# Remodelling a minibinder on the surface of tRNA pseudouridine synthase B

## The covered surface and the starting design

The binder covers a surface of mixed character, built from helices, strands and the loops between them. Exposed aromatic rings and small greasy side chains lie beside several arginines, and the loops offer backbone groups for hydrogen bonding. The target is tRNA pseudouridine synthase B from *Clostridium kluyveri*, an enzyme that converts a specific uridine in tRNA to pseudouridine. The sequence used may be one domain of it.

All structures and binding outcomes described here are computed, not measured.

Target sequence: MDGILNINKPEGMTSFDVVRKVRFMLKNEKVGHTGTLDPMASGVLPICVGRATKFADYMVESKKIYLAELRLGITTETYDREGSVVNTRGVYLKKKDIIEEILSFQGEIEQVPPMYSALKVNGRRLYELARKGIEIERKKRKITIYSIDIVNIELPYVSFKVTCSKGTYIRSLCNDIGNNLNCGGTMWNLKRLSTGNFNIADSIALEYLDSENILKYIIPIDKALYGYPEVLVEDEYVKKILNGISIKDESFLSKTIKDKLYRVYIEGNKFIGIGMNKDFQFKMVKLFV

The binder is a minibinder of 63 residues, mostly helical.

Starting binder sequence: MKTRFERGAEALLAFMEDRGYPEQIIEAMRELADAGDRDGVYALADDLAPYDHDIEQFLPYFM

In the starting model, binder helix 3 runs over target residues F16, H33 and T36, with binder D39 forming a salt bridge to target R23. Binder helix 4 lies near target Y169 and R141, and the loop around binder Y21 meets target Y116. Each candidate below edits the working design, meaning the best design so far, and is compared with it.

## The F16 and R23 patch and the Y169 loop

The first candidate combines D39R and D52K. In the working design, D39 on helix 3 packs against target F16 and pairs with target R23, while D52, in the loop before helix 4, rests on target Y116. Binding with D39R and D52K is predicted to worsen greatly, and the working design stands. The model no longer places the binder with confidence, so no new contacts can be read. A likely reason is charge, since D39R sets a positive side chain where an acid had faced R23.

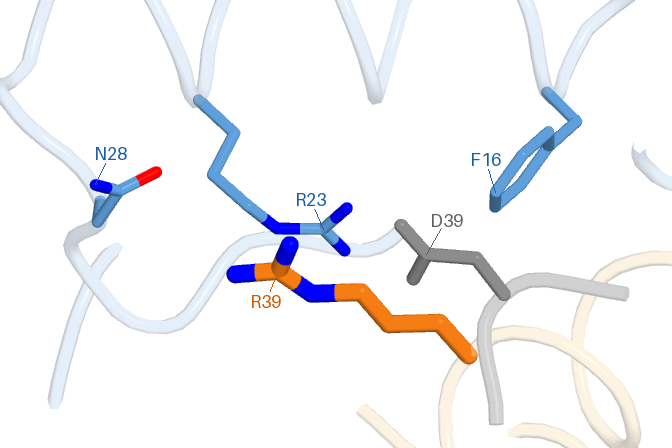
Close-up of D39R near target F16, R23 and N28, with the old side chain in gray, the new one in orange and the target's residues in blue. These views use one predicted model apiece and draw its polar contacts as dashes; the text goes by what most predictions agree on, which may be fewer bonds.

The next candidate carries D46L and H53F. D46, on helix 3, hydrogen-bonds to the backbone of target F16 and to the side chains of H33 and T36. H53, on helix 4, packs on target G167 and Y169, and its backbone bonds to Y169. Model output for D46L with H53F: impaired predicted binding to the target, so neither edit is kept. F53 preserves all the contacts of H53, whereas L46 only packs, against S15, F16 and H33. The loss probably reflects leucine's inability to hydrogen-bond through its side chain, although the pair is not separated here.

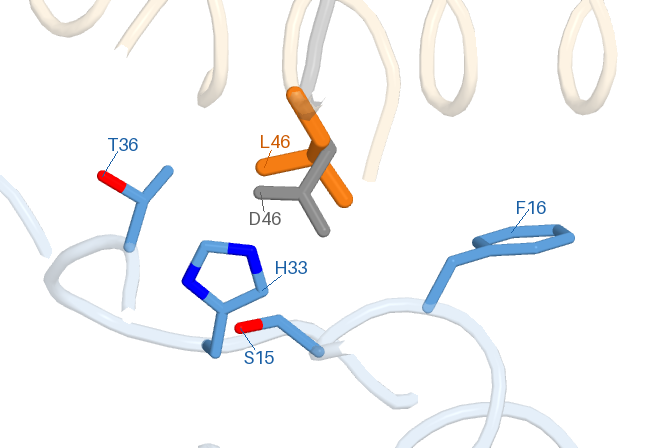
Close-up of D46L near target S15, F16, H33 and T36.

H53P then tests the same helix 4 position alone, starting again from the histidine that packs on G167 and Y169 and bonds to Y169 through its backbone. H53P in the binder is expected to lower affinity for the target, and H53 stays. P53 still packs on both target residues, but the backbone hydrogen bond is gone. Proline's ring ties up its own backbone, which plausibly makes it a poor substitute where a backbone contact matters.

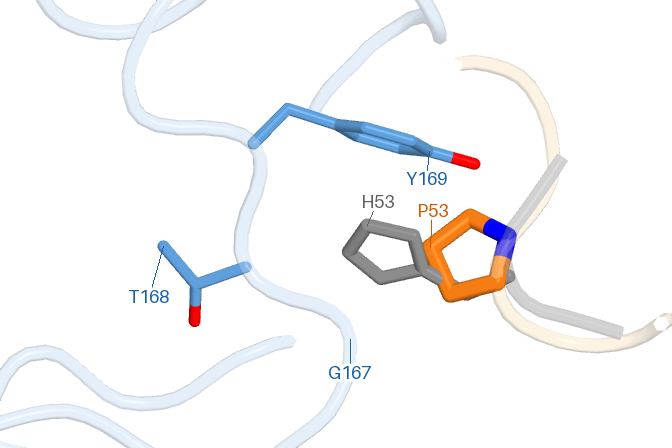
Close-up of H53P near target G167, T168 and Y169.

## The Y116 contact and the H33 loop

Y21F removes a single hydroxyl group from the binder loop that faces target Y116. The tyrosine both packs on Y116 and hydrogen-bonds to it. Binding with Y21F is predicted to improve, and the edit is carried forward. F21 keeps the packing and gives up the hydrogen bond, while binder P22 now also packs on Y116 and binder I25 reaches target L119. One inference is that a purely greasy ring suits this aromatic neighbour better than one with a polar group to satisfy.

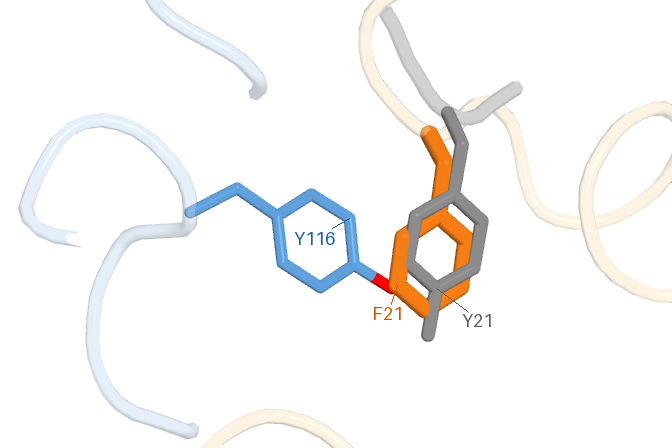
Close-up of Y21F near target Y116.

Y42V alters the middle of helix 3. Y42 packs on target F16, G32 and H33, and its side chain hydrogen-bonds to the backbone of H33. Model output for Y42V: impaired predicted binding to the target, and the tyrosine is retained. V42 touches only F16. Valine is smaller and has no polar group in its side chain, so it probably cannot replace either the wider packing or the hydrogen bond.

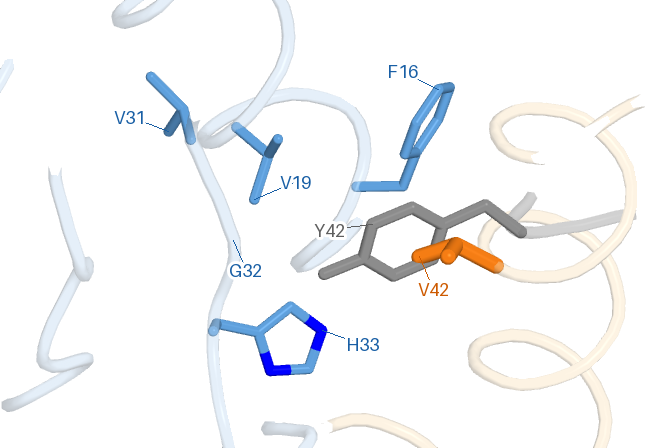
Close-up of Y42V near target F16, V19, V31, G32 and H33.

## The R138 and R141 edge

The following candidate joins D39E and D52R. D39 still packs on target F16 and pairs with R23. D52 in the working design now hydrogen-bonds to target Y116 and forms a salt bridge with target R138. D39E with D52R in the binder is expected to lower affinity for the target by a large margin, and both edits are dropped. E39 reproduces the contacts of D39, but R52 loses those of D52 and lies close to target R141. Repulsion between like charges at position 52 is the likelier cause, though the two edits are not tested apart.

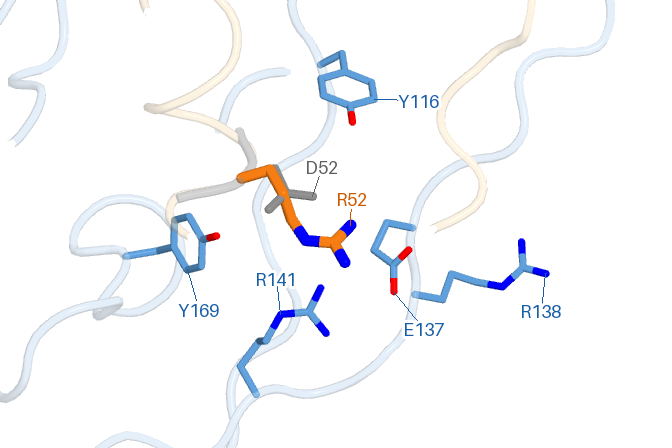
Close-up of D52R near target Y116, E137, R138, R141 and Y169.

D54Q examines the same edge from helix 4, where D54 forms a salt bridge with target R141. Binding with D54Q is predicted to worsen, and the aspartate remains. Q54 makes only slight contact with R141. Glutamine is polar but uncharged, so the lost ion pair offers a simple explanation.

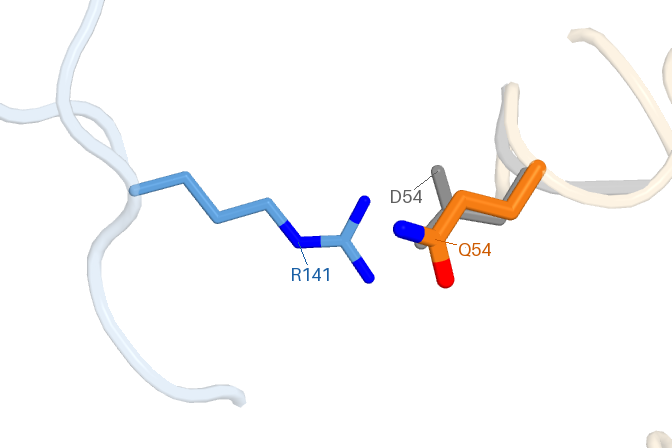
Close-up of D54Q near target R141.

## From Y116 to the K120 strand

P22I and Y42A come together in the next candidate. P22, in the loop before helix 2, packs on target Y116, and Y42 holds its contacts with F16, G32 and H33. Model output for P22I with Y42A: impaired predicted binding to the target, leaving the working design as it was. I22 grazes several target residues, among them Y116, L126 and A130, without settling firmly on any. A42 keeps only the contact with F16. Alanine's small size probably costs the interface much of what the tyrosine supplied, but the share due to P22I is unknown.

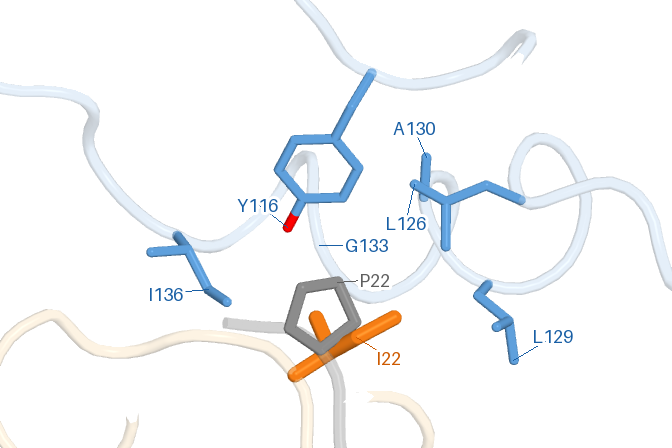
Close-up of P22I near target Y116, L126, L129, A130, G133 and I136.

D47R and E56N are also made as a pair. D47, on helix 3, lies at the fringe of the strand around target L119 and K120 and has only light contact there. E56, on helix 4, packs on target G35 and hydrogen-bonds to the backbone of T36. D47R with E56N in the binder is expected to raise affinity for the target, and both edits join the working design. R47 packs on L119 and hydrogen-bonds to the backbone of K120, while N56 bonds to both the backbone and the side chain of T36. Arginine's longer side chain may help it reach the strand, but the credit cannot be divided between the two edits. The packing of F21 on Y116 is absent from this model.

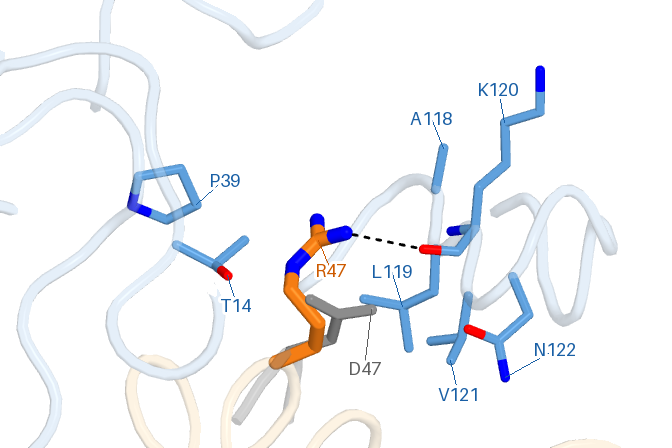
Close-up of D47R near target T14, P39, A118, L119, K120, V121 and N122.

The new arginine is edited in turn, as R47F, alongside D39S. R47 has the L119 and K120 contacts just described, and D39 its salt bridge with target R23. Binding with D39S and R47F is predicted to worsen greatly, so both residues revert. F47 shifts to packing on target V121 and A130, and S39 only brushes F16. Serine has no charge to pair with R23, which may account for part of the loss; how much comes from R47F is unclear.

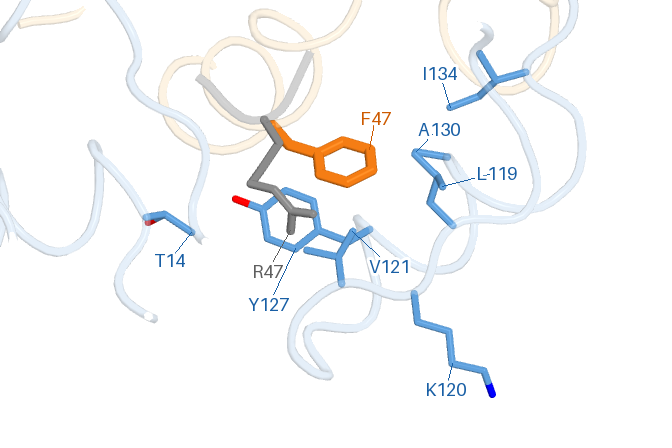
Close-up of R47F near target T14, L119, K120, V121, Y127, A130 and I134.

## The A56 side and the T36 contact

At the far end of the binder, P60R and M63R are introduced together. P60, on helix 4, packs on target A56, and M63, at the tail, packs on target G32, H33, T53 and A56. Model output for P60R with M63R: impaired predicted binding to the target, and neither is adopted. R60 gains a salt bridge with target D57, while R63 packs on K30, G32 and T53 and hydrogen-bonds to the backbones of H33 and T53. These contacts look favorable on paper and do not explain the decline.

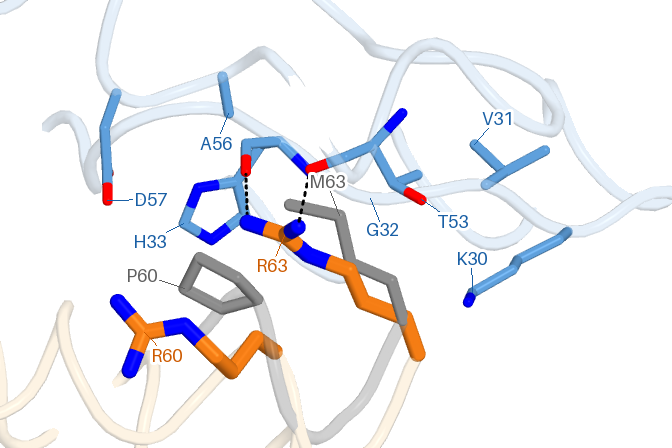
Close-up of M63R and P60R near target K30, V31, G32, H33, T53, A56 and D57.

A49H enlarges a small residue on helix 3 that packs on target T36. A49H in the binder is expected to lower affinity for the target, and the alanine is kept. H49 still packs on T36, but neighbouring D46 loses its contacts with target S15, and P50 loses its packing on T36. The bulkier ring may crowd this part of the helix and disturb the residues beside it.

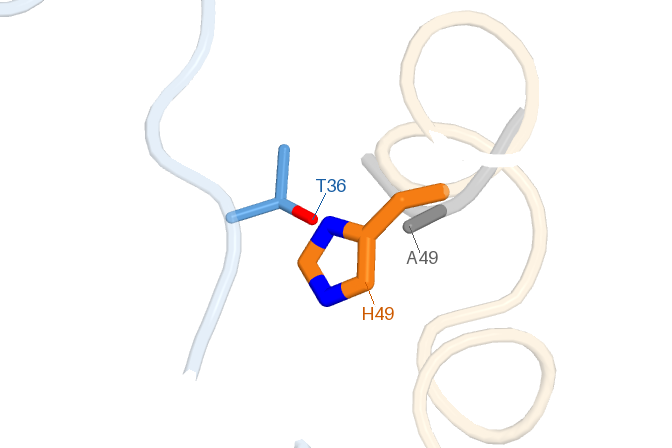
Close-up of A49H near target T36.

## The S15 turn and the D38 edge

D46T is paired with Y51K. D46 now hydrogen-bonds to the backbones of target S15 and F16 and to the side chains of H33 and T36, and Y51 packs on target P114, M115 and Y116. Binding with D46T and Y51K is predicted to worsen greatly, and the working design is unchanged. The binder again has no reliable placement, so its contacts cannot be compared. Lysine lacks the aromatic ring that tyrosine lays on this patch, a plausible contributor that the pair does not isolate.

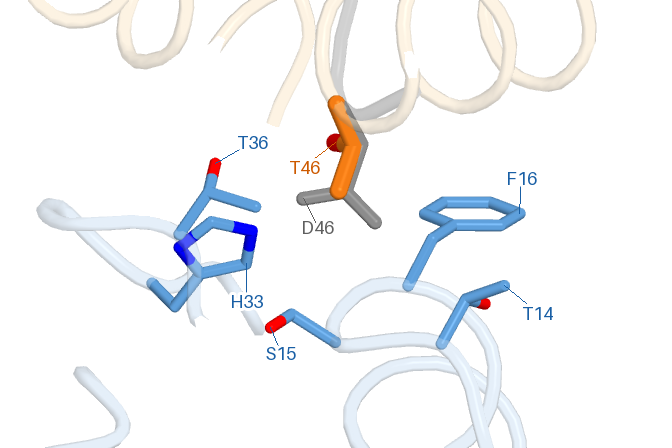
Close-up of D46T, laid onto the earlier design's pose, near target T14, S15, F16, H33 and T36.

D46A appears next with I25S. I25, on helix 2, packs on target Y116, L119 and Y127, and D46 holds its hydrogen bonds around S15 and F16. Model output for I25S with D46A: severely impaired predicted binding to the target, and both original residues stay. S25 hydrogen-bonds to the backbone of L126 but no longer packs on the greasy patch, and A46 has only faint contact with F16, H33 and T36. Together the edits remove greasy packing and side-chain hydrogen bonds, which probably explains the size of the drop without showing which matters more.

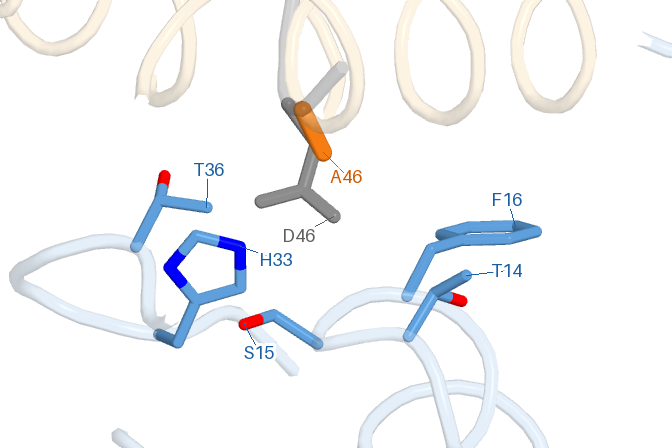
Close-up of D46A near target T14, S15, F16, H33 and T36.

P50R changes the end of helix 3. P50 packs on target T36 and D38, and its backbone hydrogen-bonds to R171. P50R in the binder is expected to leave affinity for the target about the same, and the proline is retained. R50 forms salt bridges with target D38 and D80 and keeps the backbone bond, yet it also lies close to the like charge of R171. The attraction and repulsion may roughly cancel.

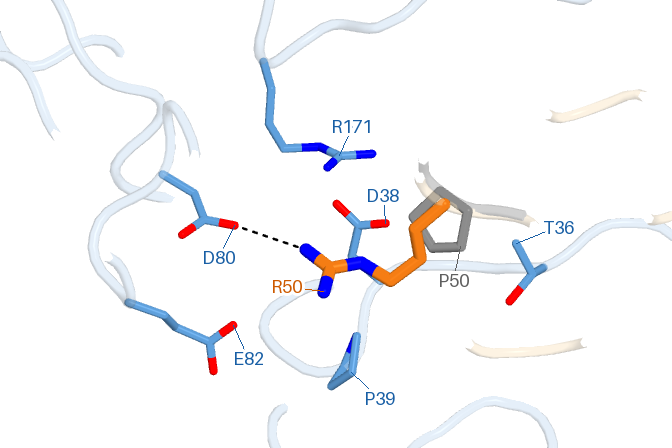
Close-up of P50R near target T36, D38, P39, D80, E82 and R171.

## The complete design

The best design overall is the working design carrying Y21F, D47R and E56N. It is predicted to bind far better than the starting binder, and its modelled interface is confident.

Final binder sequence: MKTRFERGAEALLAFMEDRGFPEQIIEAMRELADAGDRDGVYALADRLAPYDHDINQFLPYFM

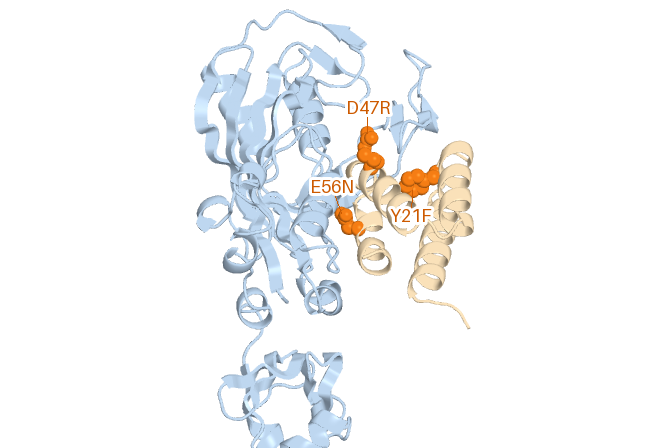
The whole final complex, with the target in pale blue, the binder in pale orange and the side chains that differ from the start as orange spheres.

## What this surface asks of a binder

The predictions favor acids opposite the target's arginines. The clearest case is D54, which faces R141 and does not tolerate an uncharged glutamine. D39, opposite R23, fares badly as arginine or serine, while glutamate keeps its contacts; all three were tested only in pairs. Position 52 seems to disfavor a positive charge near R138 and R141, with the same reservation.

Around F16, H33 and T36, the predictions favor a large side chain that can also hydrogen-bond at position 42, where valine alone is worse. They also favor aspartate at 46, since leucine, threonine and alanine all appear in weaker candidates, though never alone. Position 49 is best kept small. H53 outperforms proline, and N56 belongs to a favorable pair.

Toward Y116 and L119, phenylalanine at 21 is the one improvement seen in isolation, even though its direct contact is missing from the final model. Greasy I25 and aromatic Y51 look worth keeping, on evidence from paired edits. Arginine at 47 goes with a gain and phenylalanine there with a loss, again in pairs.

The main things to avoid are positive charges beside the target's arginines, unless acids such as D38 and D80 are also in reach, and the loss of side-chain hydrogen bonds near F16. New polar contacts are no guarantee: the arginines at 60 and 63 make several, and the prediction still falls.